The target is a winged helix DNA-binding protein from Clostridium botulinum.

Target sequence: MESHIFLKDIAKGLNNISWDILSMLKANEKLSYGNIKDKLNISQNKVSKELARLEGALLIDSKRDEVDARVYVFTLTENGFKILDNK

Starting nanobody, numbered sequentially along the chain: QVQLVESGGGLVQAGGSLRLSCAASGSDFSIYGMGWYRQAPGKQREVVATSFRGFPPAYADSVKGRFTISRDNDKNTVDLQMNNLKPEDTADYYCRALALSSSGIYRKYWGQGTQVTVSS

Predicted complex (target, then binder):
């Protein structure tokens, strides 16, 4: 398994909200948008922006829920786990 | 709504190059980031490269050093320069946009795809 990656540069772009989301996804395996928003108690715009940032950085992934396709469910990627382990 | 239109796919011999382009248009959303994904027959769609504000470009390990993503924020376009193409790069290539509505609602949009075939 190759781990020669640009995670150090990605980590420099992360803020406290970023790390909180990554940590809760590690602890809970997967969470819906609503679950994440409720845990953070910040504006919807900030939650959505940060989720988009993390998915764009390939640290989290989202897919529509199997039961309710209007809902996004978020999980960590391999890089998401790695960036938390190297914090 | 956001609409994504891909172009630039085609047939190319191994070792060759192609440049894919994706243009985003729409209203009531801000495009926050864009990227390229691909799907080979019978396989799951996978990330190829992404371009997102506040981060360096990200690439799948299989394409590092061969592919380059570039983005024009003024035009809401994203290009993928694909060099030294290999048969295993054969796939449908999809553009994806990550967008926020004016009310902060997170949305993902996909293009219809463009076929890339790399012959040996």
């Amino acid at each position: 398994m190759e781990s020669h990656i640009f995670l150090k540069d990605i980590a420099k772009g992360l803020n406290n909200i970023s790390w909180d989301i990554l940590s809760m996804l590690k602890a809970n395996e997967k969470l819906s948008y609503g679950n994440i928003k409720d845990k953070l108690n910040i504006s919807q715009n900030k939650v959505s922006k940060e989720l988009a940032r993390l998915e764009g950085a390939l640290l989290i992934d989202s897919k529509r829920d199997e039961v309710d396709a209007r809902v996004y469910v978020f999980t960590l990627t391999e890089n998401g786990f790695k960036i938390l382990d190297n914090k | 709504q956001v609409q994504l239109v891909e172009s630039g796919g085609g047939l190319v011999q191994a070792g060759g190059s192609l440049r894919l382009s994706c243009a985003a248009s729409g209203s009531d959303f801000s495009i926050y980031g864009m990227g390229w994904y691909r799907q080979a027959p019978g396989k799951q769609r996978e990330v190829v490269a992404t371009s997102f504000r506040g981060f360096p470009p990200a690439y799948a390990d299989s394409v590092k050093g061969r592919f380059t993503i570039s983005r024009d924020n003024d035009k809401n376009t994203v290009d993928l320069q694909m060099n030294n193409l290999k048969p295993e790069d054969t796939a449908d290539y999809y553009c994806r946009a990550l967008a926020l509505s004016s009310s902060g609602i997170y949305r993902k949009y996909w293009g219809q795809g463009t076929q890339v075939t790399v012959s040996s």

All structures and binding outcomes here are computed predictions, and none has been measured experimentally.

## Variant 1: neighbours in CDR2

For the F55L+P56H variant, predicted affinity declines sharply against the starting design, the first reference. Binder Phe55 rests on target Ile10, Gly13, Leu14, Arg53 and Ala57, while binder Pro56 only grazes target Asp9 and Ile10. The variant has no reliable pose. Leucine may cover this largely nonpolar patch less well, but losing proline could also loosen the loop.

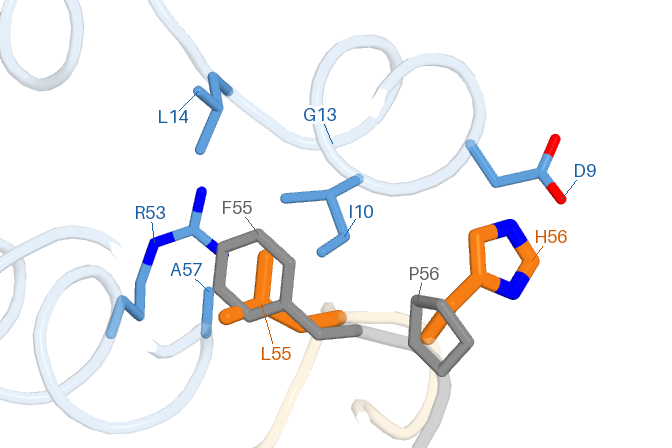
F55L+P56H near target Asp9, Ile10, Leu14 and Arg53, with old side chains gray, new ones orange and target residues blue. These views use one predicted model apiece and draw its polar contacts as dashes; the description keeps to bonds found in a majority of the models.

## Variant 2: late CDR3

What I105N+K108M does to predicted binding is weaken it. Binder Ile105 merely brushes target Gln44 and Ser48, whereas binder Lys108 forms a salt bridge with target Glu55 and hydrogen bonds to the backbone and side chain of target Ser62. Methionine is similarly long but cannot make these bonds. With the placement uncertain, neither change can be singled out.

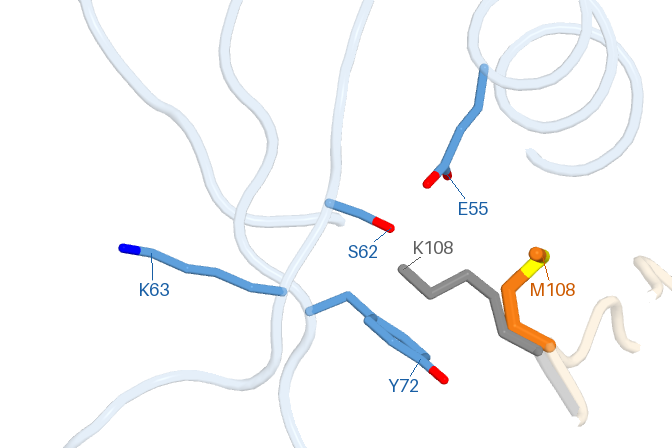
K108M laid onto the earlier pose, near target Glu55 and Ser62.

## Variant 3: a CDR3 tyrosine

With Y106N, modelled binding deteriorates relative to the reference. Binder Tyr106 lies against target Ser48, Ala52, Tyr72 and Phe74 and hydrogen bonds to target Glu55. No dependable pose emerges with asparagine, which is probably too short to supply both the packing surface and the distant polar group.

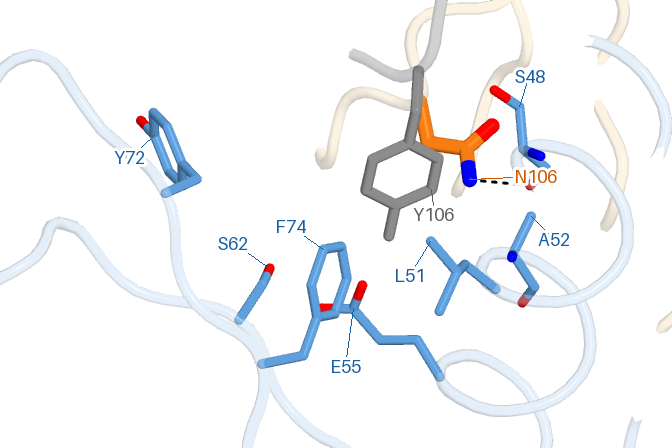
Y106N among target Ser48, Ala52, Glu55, Tyr72 and Phe74.

## Variant 4: charges in CDR3

Expected affinity for R96G+R107E+K108N is severely compromised. Binder Arg96 and Lys108 both pair with target Glu55, and binder Arg107 lightly contacts target Tyr72. The new complex is poorly defined. Stripping these positive charges while adding a negative one plausibly makes the loop a poor partner for the glutamate.

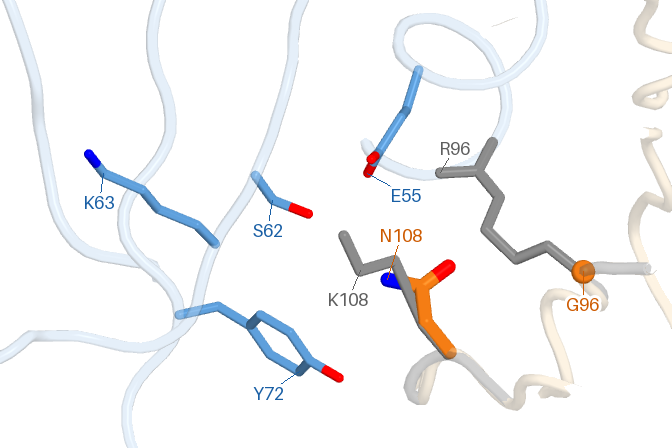
R96G and K108N laid onto the earlier pose, near target Glu55 and Ser62.

## Variant 5: aromatics in CDR2

For G54F+F55Y, predicted affinity falls steeply. Binder Gly54 just reaches target Gly13, beside the patch that binder Phe55 covers. A ring replacing glycine could crowd or distort the turn, and tyrosine brings a hydroxyl toward nonpolar surface. Without a credible pose, both explanations remain open.

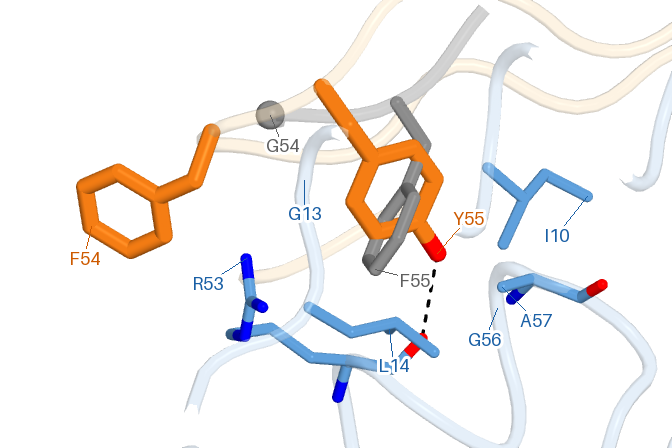
G54F+F55Y beside target Ile10, Gly13, Leu14 and Arg53.

## Variant 6: exchanging leucine and phenylalanine

F55L+L98F weakens computed binding. The binder gives up its ring against target Ile10 and Leu14 and gains one at position 98, where leucine leans on target Glu55. The variant does not dock convincingly. F55L now appears in two weaker variants, though never alone.

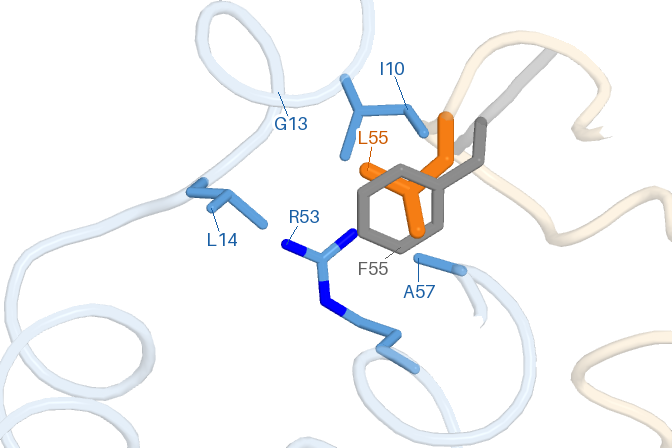
F55L beside target Ile10, Gly13, Leu14, Arg53 and Ala57.

## Variant 7: two CDR3 sites

Relative to the reference, R96Y+G104L is predicted to bind less well. Tyrosine cannot reproduce the salt bridge from binder Arg96 to target Glu55. Binder Gly104 hydrogen bonds through its backbone to target Ser48, a close approach that leucine might obstruct. The pose is too uncertain to tell which matters.

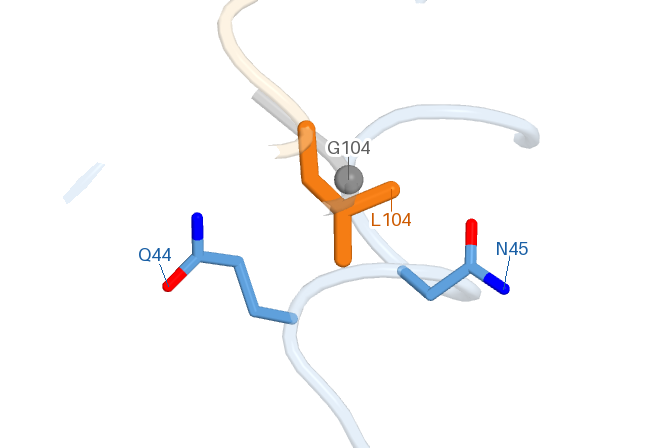
G104L near target Gln44 and Asn45.

## Variant 8: the CDR3 glycine

Modelled affinity for G104N is compromised, and its position on the target is unresolved. This isolates binder Gly104, whose backbone bonds to target Ser48. Since variants with leucine and asparagine both lose ground, the site probably needs glycine's small size or backbone freedom.

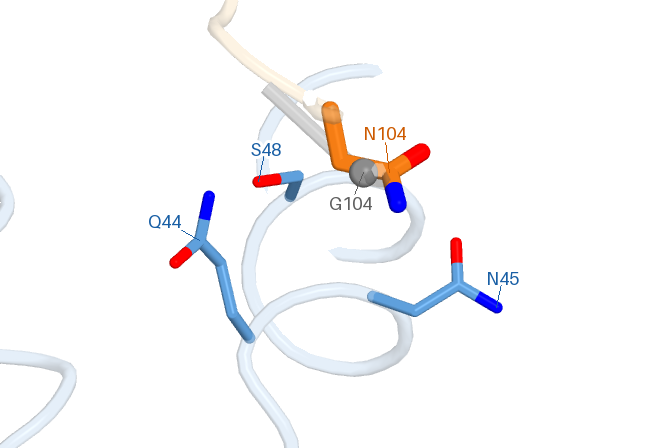
G104N near target Gln44, Asn45 and Ser48.

## Variant 9: early CDR3

For L98Y, expected affinity drops markedly. Binder Leu98 sits against target Glu55, and tyrosine yields no trustworthy pose. Its extra length or its hydroxyl may be hard to accommodate against this helix, but the contacts do not establish the cause.

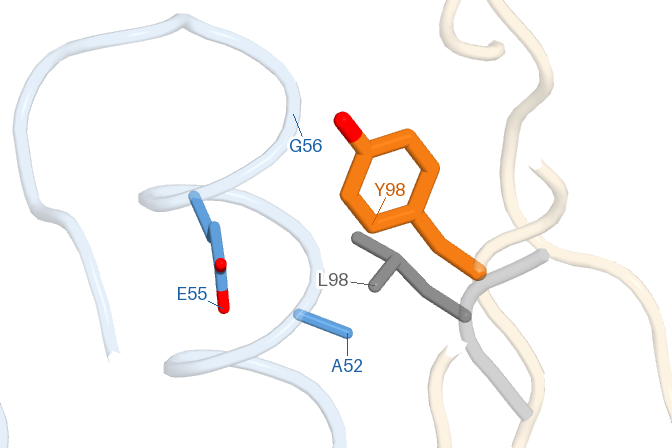
L98Y beside target Ala52, Glu55 and Gly56.

## Variant 10: across both loops

What F55G+L100I+K108S does to predicted binding is weaken it greatly. Glycine removes the binder side chain covering target Ile10 and Leu14, and serine gives up the salt bridge to target Glu55. Isoleucine keeps the hydrocarbon character of binder Leu100, which contacts target Ser48 and Lys49. No firm pose is available to separate these effects.

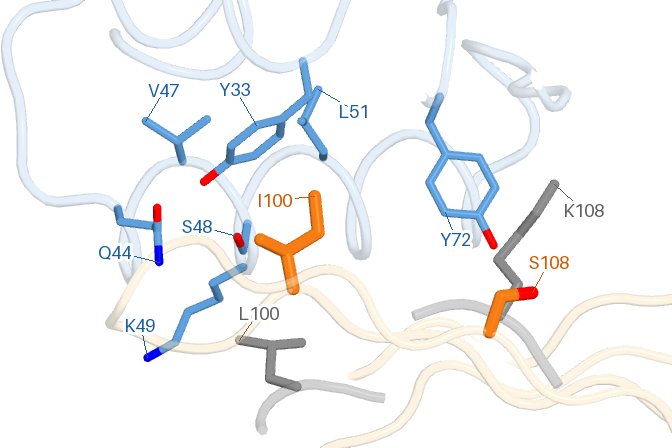
L100I and K108S laid onto the earlier pose, with target Ser48, Lys49 and Tyr72.

## Variant 11: a CDR2 charge reversal

With R53D, computed binding deteriorates and the docking becomes uncertain. Binder Arg53 has only glancing contact with the target's own Arg53, so a negative charge might seem a better match. The contacts do not explain the loss.

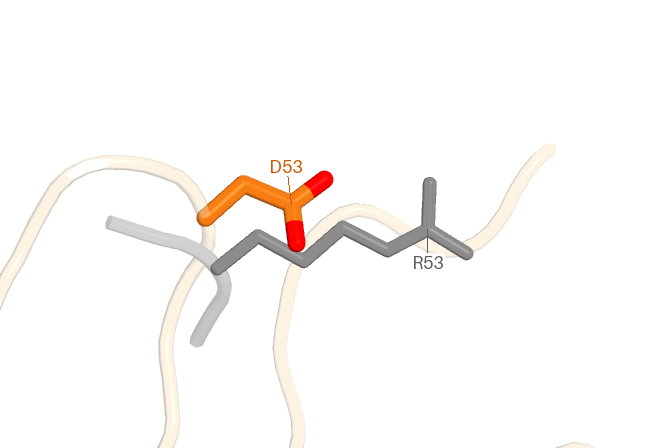
R53D in the binder, with no target residue close enough to be drawn.

## Variant 12: hydrophobic side chains

Predicted affinity for F55W+L98F+L100I is improved, and this variant becomes the reference. Binder Trp55 keeps the phenylalanine's contacts, extends to target Gly56 and hydrogen bonds to the backbone of target Arg53. Binder Phe98 still meets target Glu55, and binder Ile100 still meets target Ser48 and Lys49.

Binder Tyr106 gains packing on target Leu51 and a backbone hydrogen bond to target Ser48. Meanwhile, binder Val47, Thr50 and Arg96 lose their respective links to target Leu58, Gly56 and Glu55. The larger indole and its NH donor may help, but the gain belongs to the changes together.

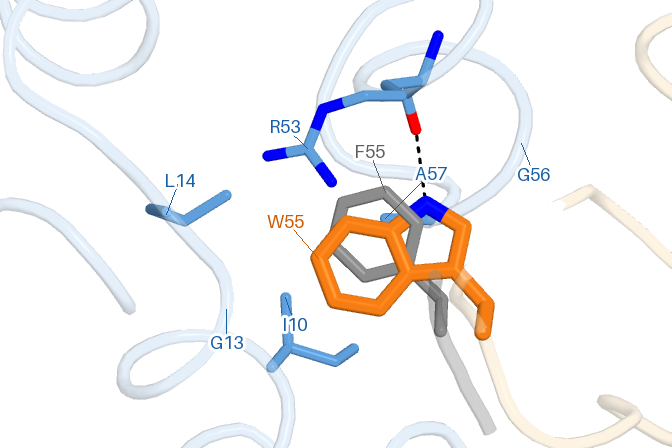
F55W beside target Ile10, Leu14, Arg53 and Gly56.

## Variant 13: phenylalanine with serine

For W55F+K108S, modelled affinity declines sharply against the new reference. Phenylalanine lacks the donor that links binder Trp55 to the backbone of target Arg53, and serine lacks the charge and reach that binder Lys108 offers target Glu55 and Ser62. No clear pose results, and either change could contribute.

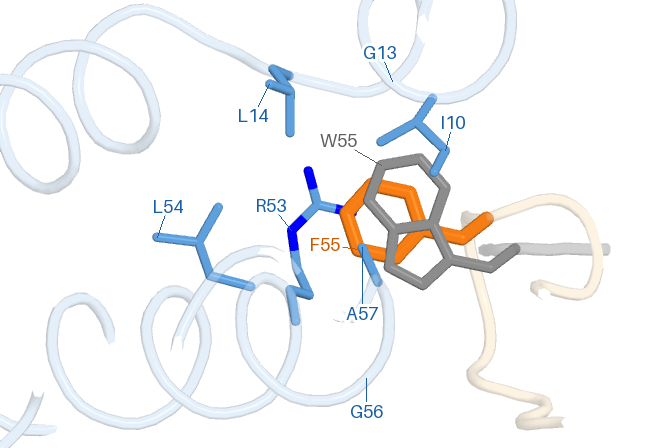
W55F beside target Ile10, Leu14, Arg53 and Gly56.

## Variant 14: hydroxyl side chains

W55Y+I105S+K108S greatly weakens expected binding, leaving no settled pose. Tyrosine places its donor differently from binder Trp55 and may miss the backbone of target Arg53. The serines remove binder Ile105's marginal contact with target Gln44 and Ser48 and binder Lys108's salt bridge to target Glu55. Their shares cannot be separated.

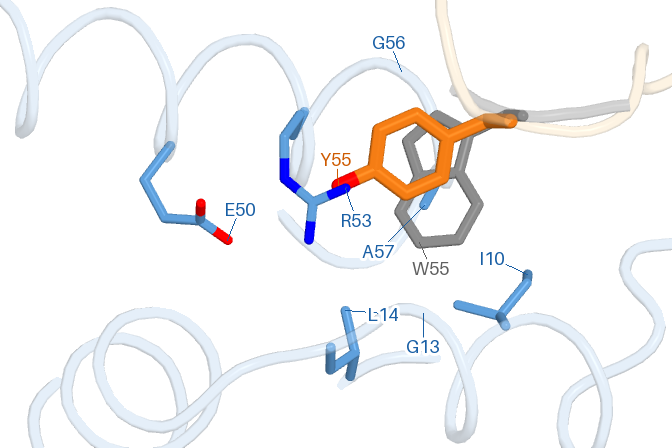
W55Y laid onto the earlier pose, near target Ile10, Leu14 and Arg53.

## Variant 15: an acid in CDR2

With W55D, predicted binding improves, and the change is carried into the reference. Binder Asp55 abandons the patch around target Ile10 and Leu14 and forms a salt bridge with target Arg53. The pose shifts: binder Tyr32 gains packing on target Ala52 and Arg53, and binder Tyr37 hydrogen bonds to the backbone of target Gly56. Binder Tyr106 loses its backbone bond to target Ser48.

Position 55 therefore does not require a ring. Charge pairing with the arginine seems to support an alternative arrangement, an option the neutral replacements lack.

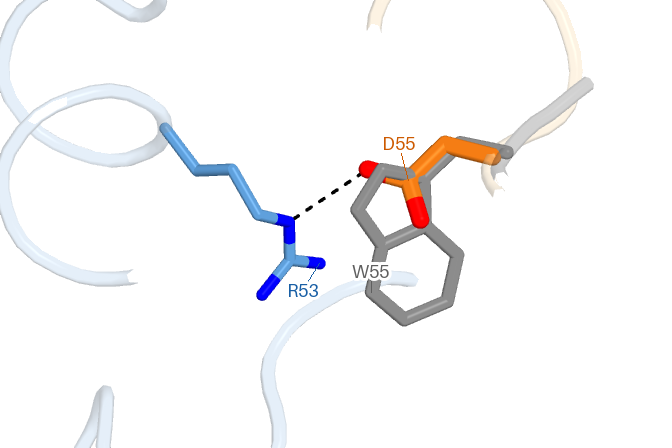
W55D beside target Arg53, with the old binder laid onto the new pose.

## Variant 16: position 52

Computed affinity for F52T is heavily compromised. In the shifted pose, binder Phe52 spans target Ala52, Arg53 and Gly56, while threonine reaches only Gly56. Binder Thr50 picks up contact with that glycine, but binder Tyr37 stops packing against target Gly56 and Leu58, and binder Val47 leaves target Ala57. The broad ring probably helps seat the neighbouring framework as well.

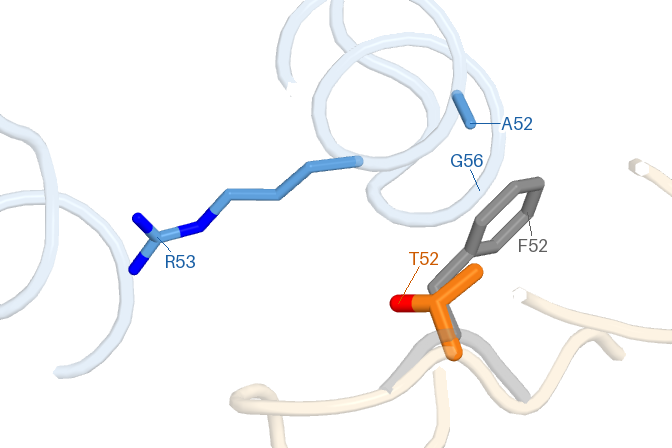
F52T near target Ala52, Arg53 and Gly56, with the old binder laid onto the new pose.

## Variant 17: tyrosines in CDR3

For F98Y+I100Y, predicted affinity falls a long way, with no reliable placement. Binder Phe98 lies on target Ala52, Glu55 and Gly56, and binder Ile100 on target Ser48 and Lys49. As with L98Y, a hydroxyl at 98 may fit poorly against the helix, although added bulk at 100 could contribute.

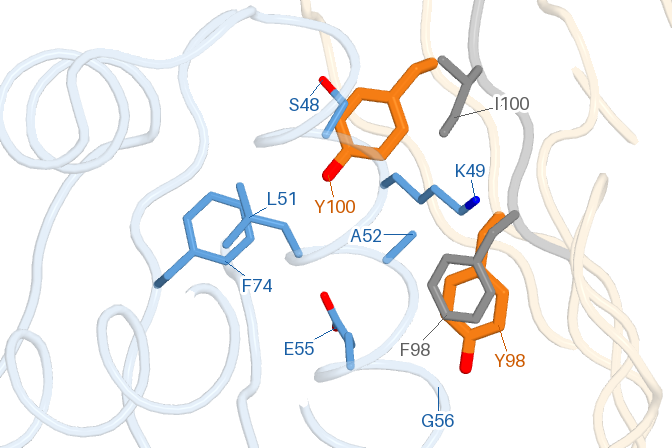
F98Y+I100Y along target Ser48, Lys49, Ala52, Glu55 and Gly56.

## Variant 18: serines in CDR1 and CDR3

D28S+K108S strengthens modelled binding and becomes the reference. Binder position 28 has no consistent target contact before or after. Binder Ser108 hydrogen bonds to target Glu55, replacing the lysine's packing and salt bridge there and giving up target Ser62. Binder Arg107 gains packing on target Tyr72, while binder Phe98 leaves target Glu55 and binder Lys64 loses a salt bridge to target Asp9.

The contacts do not readily explain the gain, and neither change is isolated. K108S earlier appeared in much weaker variants that also altered position 55, so lysine's value may depend on the pose and accompanying changes.

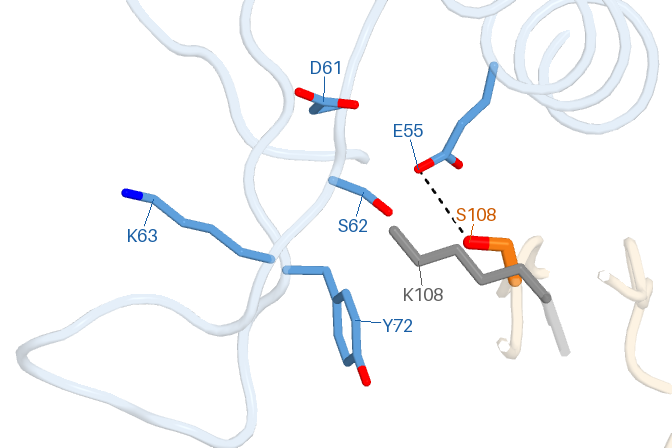
K108S near target Glu55, Ser62 and Tyr72.

## Variant 19: adjacent CDR3 residues

With Y106F+R107E, expected binding deteriorates. Binder Tyr106 packs against target Ser48, Leu51, Ala52, Glu55 and Phe74, with hydrogen bonds to Ser48 and Glu55. Phenylalanine makes neither bond and contacts only target Glu55 and Tyr72. Binder Glu107 removes a like-charge approach to target Arg64, but loses the arginine's packing on Tyr72 and finds no lasting partner.

The pose moves, bringing binder Phe52, Ala58 and Tyr59 to target Lys49, Ile10 and Asp9, respectively. Binder Tyr32 leaves target Lys49 and Ala52, and binder Gln44 leaves target Glu78. The tyrosine hydroxyl may help fix the pose, though the charge reversal confounds that reading.

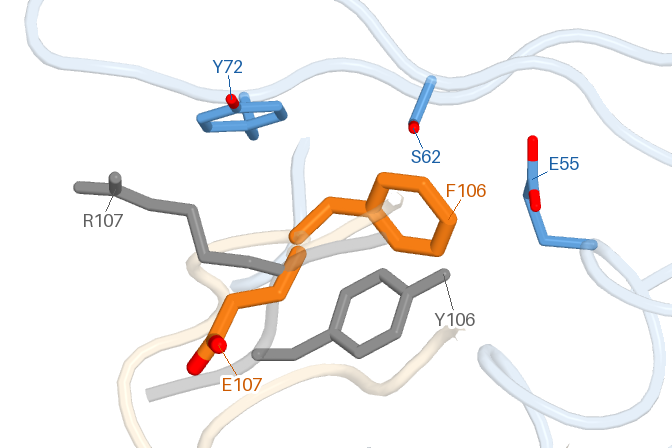
Y106F+R107E near target Glu55, Ser62 and Tyr72, with the old binder laid onto the new pose.

## What the predictions favor

The best design is variant 18, which differs from the start by D28S+F55D+L98F+L100I+K108S. It has a confidently modelled interface and is predicted to bind far better than the start.

Final sequence: QVQLVESGGGLVQAGGSLRLSCAASGSSFSIYGMGWYRQAPGKQREVVATSFRGDPPAYADSVKGRFTISRDNDKNTVDLQMNNLKPEDTADYYCRAFAISSSGIYRSYWGQGTQVTVSS

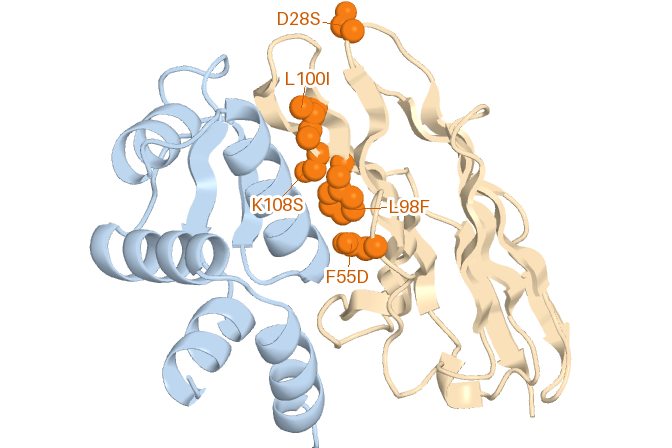
The final complex, with the target pale blue, the binder pale orange and side chains that differ from the start as orange spheres.

The predictions favor covering the target helix from Gln44 to Ala57. Its small residues Ser48, Ala52 and Gly56 suit broad or hydrophobic partners: binder Phe52 and Phe98, Ile100, and Tyr106, which also reaches target Leu51 and Phe74. Backbone hydrogen bonds from binder Ser103 and Gly104 hold target Gln44, Tyr33 and Ser48. The framework contributes too, with binder Tyr37 and Val47 against target Leu58 and binder Gln44 bonded to target Glu78.

The helix's charges favor complementary partners. Target Arg53 takes an acid at binder position 55 and a hydrogen bond from binder Tyr32. Target Glu55 takes a salt bridge from binder Arg96 and hydroxyls from binder Tyr106 and Ser108. Covering target Ile10 and Leu14 with position 55 is optional.

Single changes argue against threonine at binder position 52, aspartate at 53, tyrosine at 98, and asparagine at 104 or 106. The predictions thus favor keeping the rings at 52 and 106, a hydrocarbon side chain at 98 and glycine at 104, and judging positions 55 and 108 within the pose at hand.